# Mutating a nanobody against a bacterial MoaD family protein

The target, a MoaD family protein: MLIKYFADVRQLSGCEDQPWTKAAPTLRELLEGLGAQHGAGFRERVFSGQELSPTIIILVNGHHVAHLQGLQTKLGPEDTVAIFPMVAGG

The starting nanobody: QVQLQESGGGLVQPGGSLRLSCAASGRLSALYLGSWFRQAPGKEREFVAVAGPGGDAAFYADSVQGRFTVSRDDAKNTVYLQMNSLKPEDTAVYYCAIYNPAGPHDWTDYWGQGTQVTVSA

Predicted complex (target, then binder):
């Protein structure tokens, strides 16, 4: 699957686009894997406790995850996941 | 209390261009996402494009990448879709959708009524 990062999230990931080939059956597992890779700053940006941070917007194939199954949204190898901050960035 | 009005649809020949507009009435957060979906006859509604805050906060479906450009004019509370190199496969009703954060856990989405785009010789 392909992960796309925007604005200040891009600074935490260190890249604009990233393929992800490791197992990630749900959005939660994907985001936990990305946090393990990119470090605590990334994890703290994306999660608030055990929930998705209210300042992060995630689209799966262009659909906001609030209209899917949230962190339980199932993911596949052909999916594109876009991670946006809620705050307007430079 | 946001209402959306799409305009700019119509009939165009293959290879032609159209610019869709989505004017929002009411107050939007500066952090809203402006998006376009489309629905062809007998098919499910599919994602086309989304514009977020910031200069490079745009994302496109593979089928329109390189041909369509989504943008925002926040002074006019308007989302645009510039459609170039149109193909008959682009024929659909195009819907504007705005995802507006009202608070940390409160996302309200608004949908327009749609505008018809027909690409035929």
């Amino acid at each position: 699957m392909l992960i796309k990062y925007f604005a200040d999230v891009r600074q935490l990931s260190g890249c604009e686009d990233q393929p992800w080939t490791k197992a990630a059956p749900t959005l939660r597992e994907l985001l936990e894997g990305l946090g393990a890779q990119h470090g605590a700053g990334f994890r703290e940006r994306v999660f608030s406790g055990q929930e998705l941070s209210p300042t992060i917007i995630i689209l799966v194939n262009g659909h906001h995850v609030a209209h899917l199954q949230g962190l339980q949204t199932k993911l596949g190898p052909e999916d594109t996941v876009a991670i946006f901050p809620m705050v307007a960035g430079g | 209390q946001v209402q959306l009005q799409e305009s700019g649809g119509g009939l165009v020949q293959p290879g032609g261009s159209l610019r869709l507009s989505c004017a929002a009435s009411g107050r939007l957060s500066a952090l809203y996402l402006g998006s376009w979906f489309r629905q062809a006859p007998g098919k499910e509604r599919e994602f086309v494009a989304v514009a977020g805050p910031g200069g490079d906060a745009a994302f496109y479906a593979d089928s329109v990448q390189g041909r369509f450009t989504v943008s925002r004019d926040d002074a006019k509370n308007t989302v645009y879709l510039q459609m170039n190199s149109l193909k008959p496969e682009d024929t659909a009703v195009y819907y504007c959708a705005i995802y507006n954060p009202a608070g940390p856990h409160d996302w309200t989405d608004y949908w327009g009524q749609g505008t018809q785009v027909t690409v035929s010789a």

The site combines target strand residues Phe6, Ile57, Leu59, Ala82 and Phe84 with loops carrying Glu51 to Pro54, Asn61 to His67, and Met86 to Ala88.

All structures and binding effects here are computed predictions, not experimental findings. Numbering runs sequentially along each chain, without an antibody scheme. Mutations are always in the binder and are made on the incumbent, the best design so far.

## Leu33Arg, Ala57Asn, Asp109Asn

The starting design has no reliable pose, so its contacts are unknown. Is this mutant, altered in all three CDR loops, positive, negative or null for predicted affinity?

Result: Negative, most likely. Its pose is also uncertain, so contacts offer no explanation.

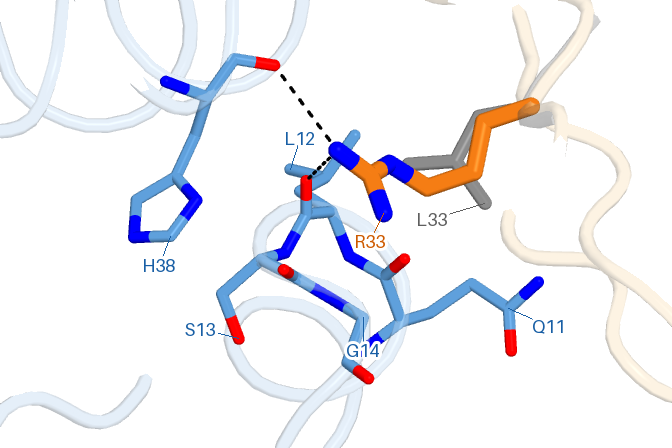
Leu33Arg near target Gln11 to Gly14 and His38, with the old binder overlaid on the new pose (old side chain gray, new orange, target blue). Throughout, dashed lines are the polar contacts of just the one model drawn; some don't hold up in repeat predictions, and the text doesn't count them.

## Leu31Ile, Pro101Arg, Asp109Pro

These CDR1 and CDR3 residues likewise lack known partners. Can the mutant out-bind the incumbent?

Result: No, it is predicted to fall short. Again no dependable pose shows why.

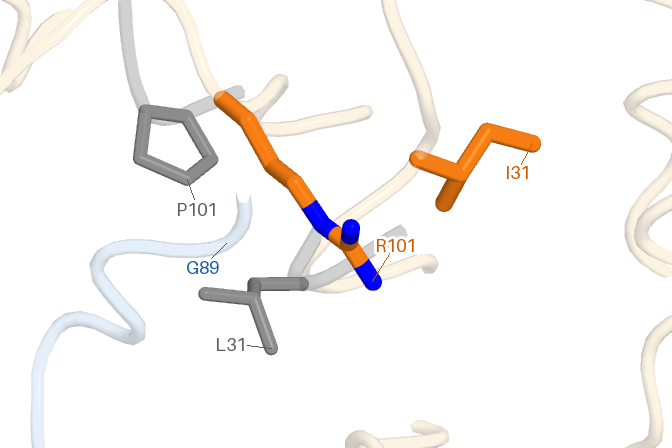
Leu31Ile and Pro101Arg with target Gly89, old binder overlaid on the new pose.

## Leu31Ile, Asp109Leu

Here the same CDR1 mutation accompanies a leucine in CDR3. Does the mutant bind more tightly?

Result: Yes, more tightly by prediction, and it becomes the incumbent. A pose emerges with Leu109 against target His67, while Ile31 finds no steady partner. Leucine covering the histidine ring may help, though neither mutation is tested alone.

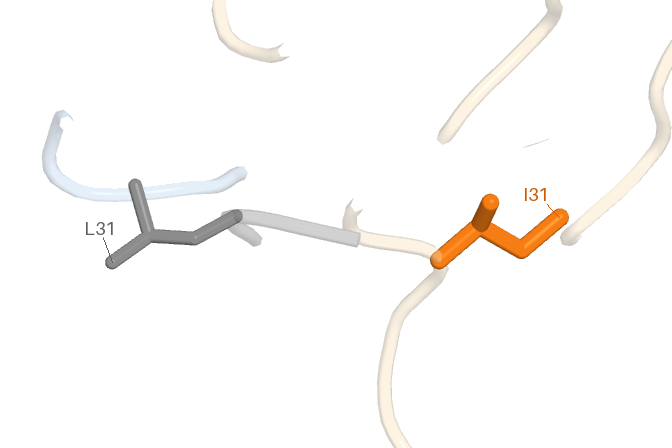
Leu31Ile, old binder overlaid on the new pose, with no target residue close enough to draw.

## Ala57Asp, Tyr99Phe

Binder Ala57 grazes target Phe6. Binder Tyr99 lies against target His64 and His67 and hydrogen-bonds to the His64 backbone. How does this mutant rate for affinity?

Result: Strongly negative, most likely, with no reliable pose. Phenylalanine lacks the hydroxyl for that bond, and aspartate brings charge near an aromatic ring; either could be responsible.

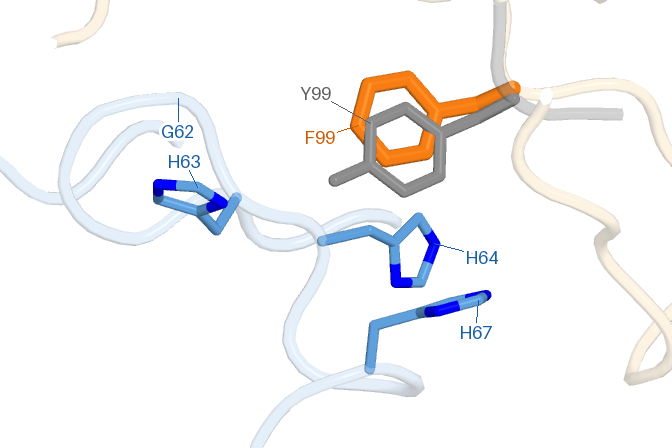
Tyr99Phe overlaid on the earlier pose, near target His64 and His67.

## Pro53Asn, Ala57Gly, Trp107Ile

Binder Pro53 rests on target Phe84 and Val87, and Ala57 skims Phe6. Binder Trp107 touches target Ile57, His64, Ala66 and Met86, and hydrogen-bonds to His64 and, through its own backbone, His67. Can the mutant beat the incumbent?

Result: No, it is predicted to fall far short, and its placement becomes uncertain. Isoleucine probably cannot replace the indole's broad surface and hydrogen-bond donor, although the CDR2 mutations also remove nonpolar surface.

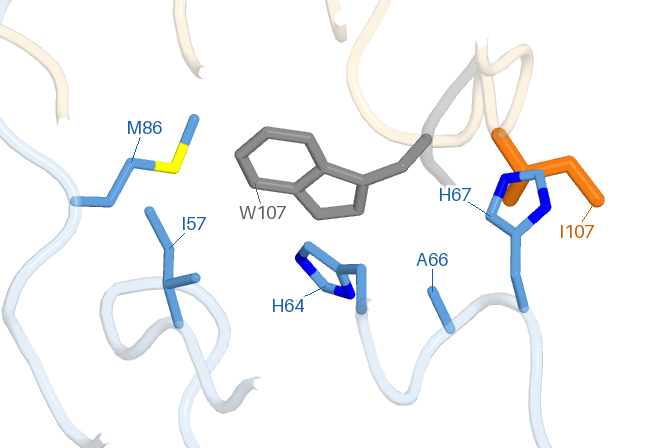
Trp107Ile overlaid on the earlier pose, among target Ile57, His64, Ala66 and Met86.

## Ile31Asn, Pro101Arg, Leu109Glu

Binder Ile31 has no steady contact, Pro101 touches target Met86, and Leu109 touches target His67. Is binding tighter?

Result: No, it is modelled as about equally tight, so the incumbent stays. Asn31 and Arg101 both touch target Met86 and hydrogen-bond to the backbones of Val87 and Pro54, respectively. Glu109 still meets His67, adding a bond through its own backbone. Binder Tyr99 gains a bond to target His63, while Tyr32 leaves Met86. The cost of shielding polar groups from water may offset the gains.

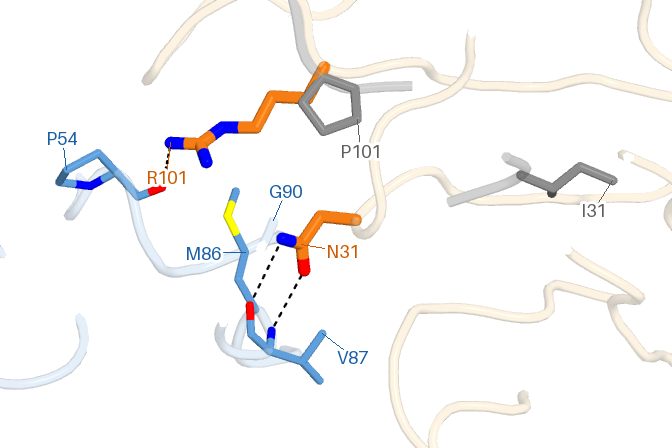
Pro101Arg and Ile31Asn beside target Pro54, Met86 and Val87.

## Tyr32Phe, Tyr99Lys, Thr108Ile

Binder Tyr32 covers target Ile57, Met86 and Val87, hydrogen-bonding to the Val87 backbone. Tyr99 holds target His64 and His67, and Thr108 brushes His67. Is the mutant positive, negative or null?

Result: Strongly negative for predicted affinity, with no settled pose. Both tyrosine hydroxyls go, plausibly taking two bonds to the target backbone with them.

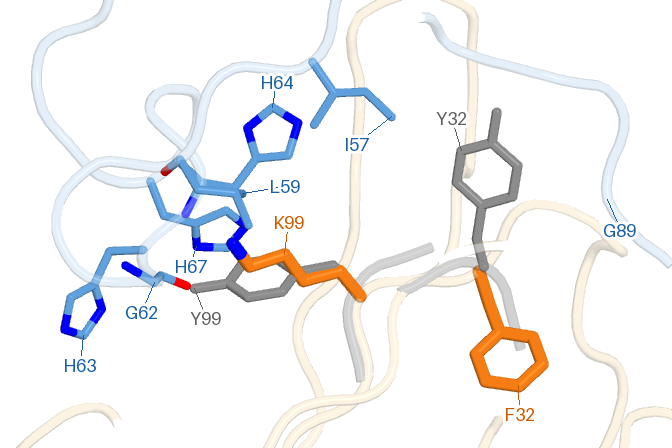
Tyr99Lys and Tyr32Phe overlaid on the earlier pose, near target Ile57, His64 and His67.

## Pro53Met, Gly54Ser, Tyr99Trp

Binder Pro53 contacts target Phe84 and Val87, Gly54 grazes Val87, and Tyr99 bonds to His64. Can this bulkier mutant out-bind the incumbent?

Result: No, its computed binding is far weaker and its pose unclear. Tryptophan may misplace the hydrogen-bond donor, or the CDR2 mutations may distort their loop.

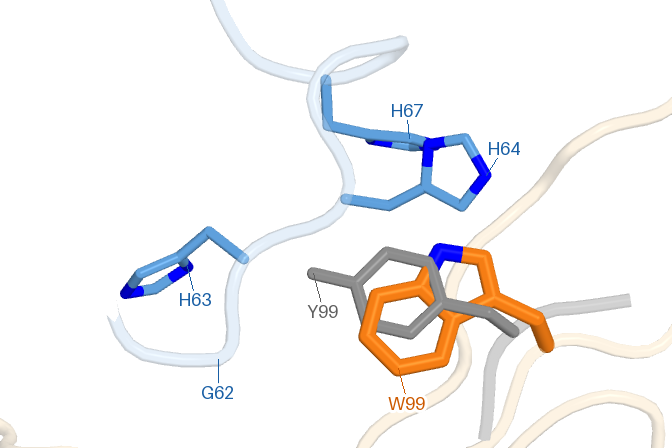
Tyr99Trp overlaid on the earlier pose, near target Gly62 to His64 and His67.

## Phe59Pro, Tyr99Phe, Thr108Ser

Binder Phe59 lies across target Lys4, Thr80 and Ala82. Tyr99 sits against target His64 and His67, with Thr108 just reaching His67. Does the mutant bind more tightly?

Result: No, far less tightly by prediction, without a trustworthy pose. Proline removes a ring and may disrupt the binder's strand, on top of the lost tyrosine hydroxyl.

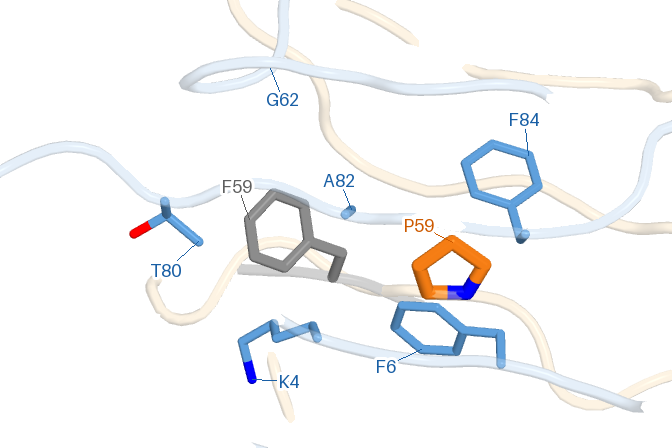
Phe59Pro near target Lys4, Phe6, Thr80 and Ala82.

## Leu33Met, Phe59Gln, Pro104Thr

Binder Leu33 meets target Ile57 and Phe84, Phe59 covers Lys4, Thr80 and Ala82, and Pro104 skims Pro54. What is the effect on affinity?

Result: Strongly negative, most likely, and the pose is in doubt. Polar glutamine may suit the target's strands poorly, but the other mutations could contribute.

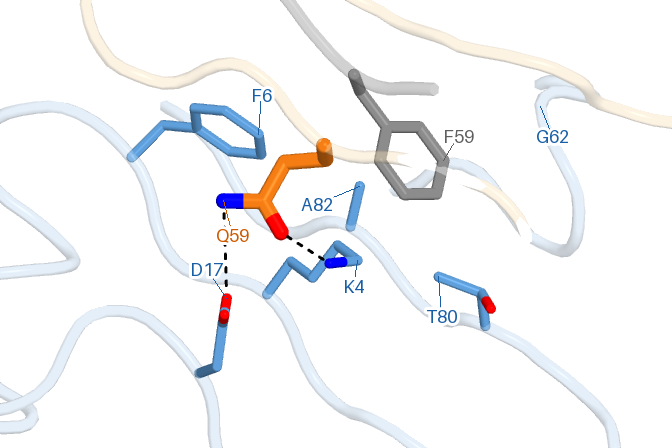
Phe59Gln near target Lys4, Phe6, Thr80 and Ala82.

## Phe59Tyr, Tyr99Phe

Binder Phe59, on target Lys4, Thr80 and Ala82, gains a hydroxyl; Tyr99, bonded to target His64, loses one. Can the mutant out-bind the incumbent?

Result: No, it is expected to fall far short and has no reliable pose. Tyr99Phe recurs in mutants that fare badly with different companions, which implicates that hydroxyl without proving the case.

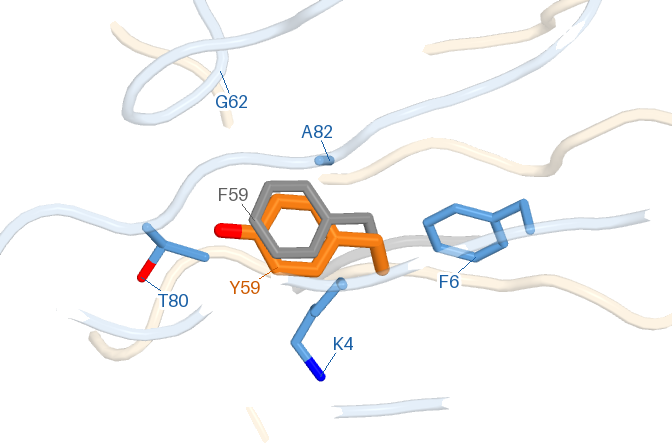
Phe59Tyr near target Lys4, Phe6, Thr80 and Ala82.

## Tyr32Val, Tyr99Gly, Pro101Glu

Binder Tyr32 and Tyr99 bond to the target backbone at Val87 and His64, and Pro101 touches target Met86. Is this mutant a tighter binder?

Result: No, it is predicted to be far weaker, with its position unresolved. Removing both rings probably leaves gaps as well as broken hydrogen bonds.

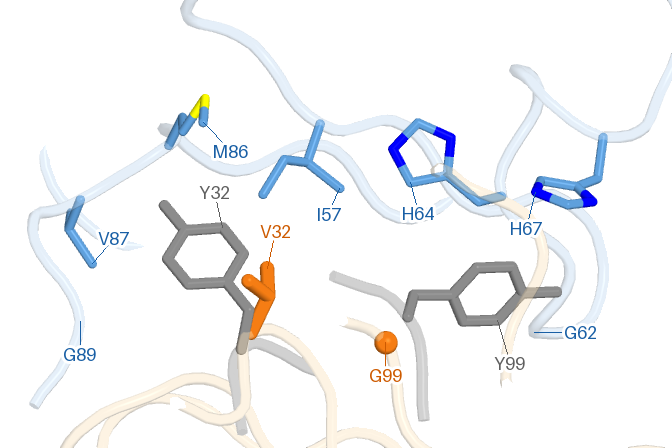
Tyr32Val and Tyr99Gly overlaid on the earlier pose, near target Ile57, His64, His67 and Val87.

## Val50Ile, Trp107Leu

Binder Val50 touches target Leu59, and Trp107 spans target Ile57, His64, Ala66 and Met86. How does this pair rate for affinity?

Result: Negative, most likely, with no firm pose. Leucine, like isoleucine earlier, cannot donate the indole's hydrogen bond, which may matter more than the small addition at 50.

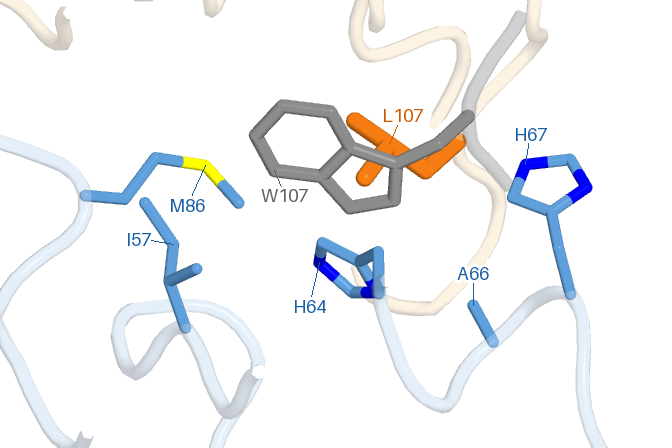
Val50Ile's companion mutation, Trp107Leu, among target Ile57, His64, Ala66 and Met86.

## Ala57Ile, Ala58Thr, Thr108Lys

Binder Ala57 and Ala58 only graze target Phe6, as Thr108 does His67. Can this mutant beat the incumbent?

Result: Yes, by a large predicted margin, and it takes over as incumbent. Binder Ile57 now presses on target Phe6 and Phe84, while Thr58 and Lys108 remain marginal. Binder Phe59 also reaches Phe84, and His105 settles against target Leu52, bonding to its backbone. Isoleucine covering the aromatic patch is the likeliest cause, though it is not tested alone.

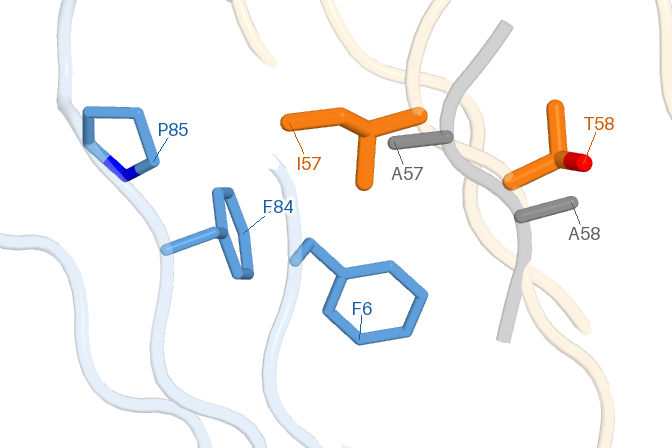
Ala57Ile and Ala58Thr beside target Phe6, Phe84 and Pro85.

## Leu33Ile, Val50Leu, Phe59Met

Binder Leu33 now touches target Phe84, Val50 skims Leu59, and Phe59 covers Phe6, Leu59, Ala82 and Phe84. Does the mutant bind more tightly?

Result: No, about as tightly by prediction, so the incumbent stays. Ile33 meets target Ile57 and Phe84, Leu50 still skims Leu59, and Met59 rests on Lys4, Phe6 and Ala82. Binder Ile31 and Pro53 gain packing as Tyr32 and Pro101 lose it. These nonpolar swaps seem merely to redistribute contact.

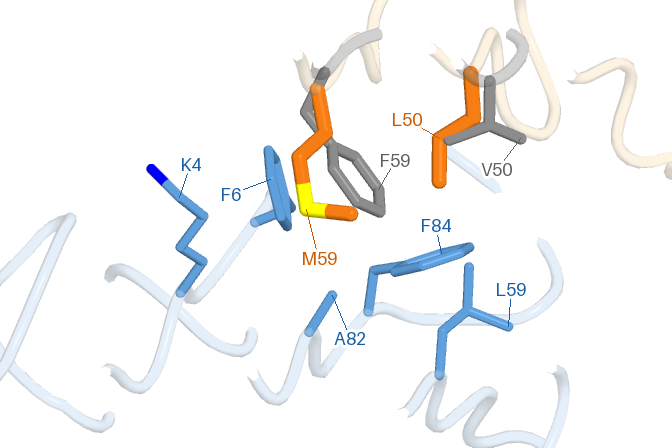
Phe59Met and Val50Leu near target Lys4, Phe6, Leu59, Ala82 and Phe84.

## Tyr32Ile, Pro104Ala, Leu109Val

Binder Tyr32 covers target Ile57 and Met86, now bonding to the Met86 backbone. Pro104 brushes target Pro54, and Leu109 lies on His67. Is the mutant positive, negative or null?

Result: Strongly negative for computed affinity. Ile32 scarcely reaches target Ile57, Ala104 has no steady partner, and Val109 keeps His67. Binder Pro53 gains packing, but Tyr99 and His105 lose their bonds to the target backbone. Losing Tyr32 may loosen the wider interface.

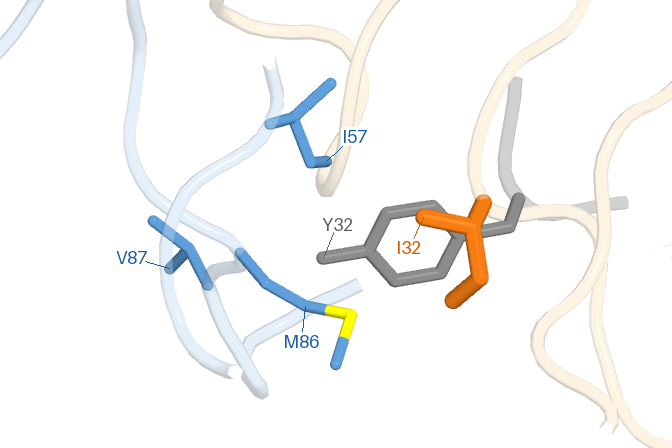
Tyr32Ile near target Ile57, Met86 and Val87.

## Asp56Asn, Tyr99Ser, Pro101His

Binder Asp56 grazes target Ala88, Tyr99 holds His64 and His67, and Pro101 touches Met86. Can this mutant out-bind the incumbent?

Result: No, it is predicted to fall far short, with no dependable pose. Serine keeps a hydroxyl but probably lacks the reach to use it, and it has no ring for the histidines.

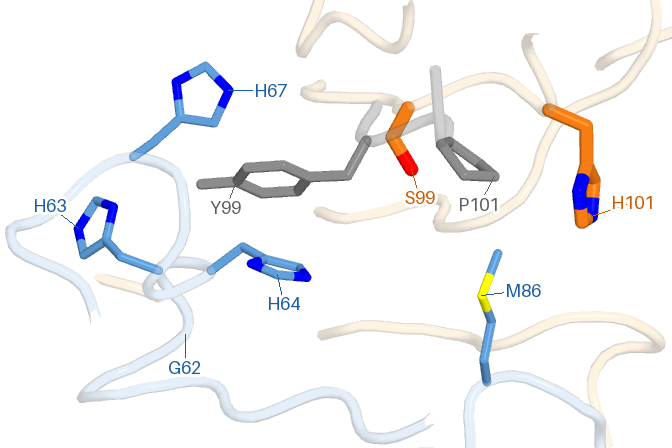
Tyr99Ser and Pro101His overlaid on the earlier pose, near target His64, His67 and Met86.

## Leu33Phe, Leu109Phe

Binder Leu33 rests on target Phe84, and Leu109 on target His67. Do aromatic rings here give tighter binding?

Result: No, modelled binding is far weaker and the pose uncertain. One or both rings may crowd the interface.

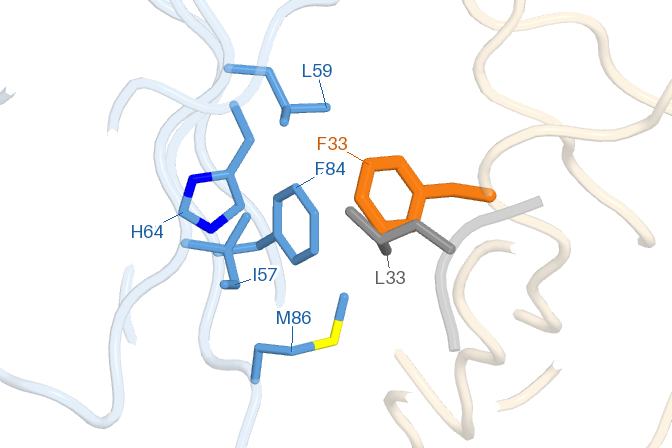
Leu33Phe among target Ile57, Leu59, His64, Phe84 and Met86.

## The best design and what the target wants

The best design carries Leu31Ile, Ala57Ile, Ala58Thr, Thr108Lys and Asp109Leu. It is predicted to bind far better than the start, with moderate confidence in its interface.

Its sequence: QVQLQESGGGLVQPGGSLRLSCAASGRLSAIYLGSWFRQAPGKEREFVAVAGPGGDITFYADSVQGRFTVSRDDAKNTVYLQMNSLKPEDTAVYYCAIYNPAGPHDWKLYWGQGTQVTVSA

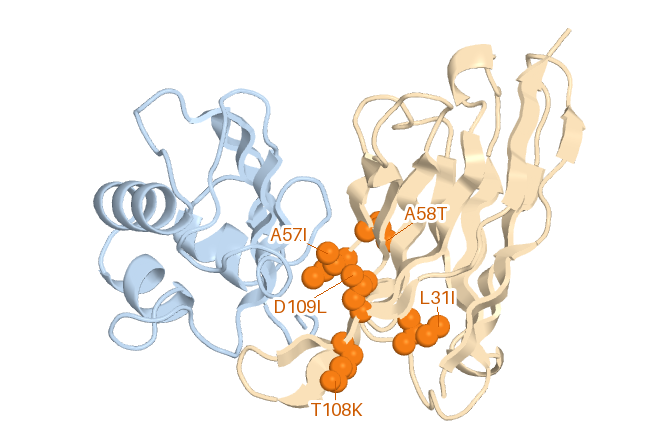
The final complex, target pale blue and binder pale orange, with side chains that differ from the start as orange spheres.

The predictions favor nonpolar cover for the target's strands around Phe6 and Phe84: isoleucine at binder 57, leucine or isoleucine at 33, and phenylalanine or methionine at 59. Binder framework residues Phe37 and Phe47 rest on the target's Asn61 to His63 loop.

They also favor rings that both pack and hydrogen-bond: binder Tyr32 at target Met86, Tyr99 at His64 and His67, Trp107 between Ile57, His64 and Met86, and His105 at Leu52. Binder Pro101 and Leu109 add contact with target Met86 and His67, though polar residues at 31, 101 and 109 are tolerated together.

The predictions argue against replacing Tyr32, Tyr99 or Trp107, putting small or polar residues at 57, or enlarging 33 and 109 together to phenylalanine. Because every mutant combines mutations, these preferences for individual positions remain inferences.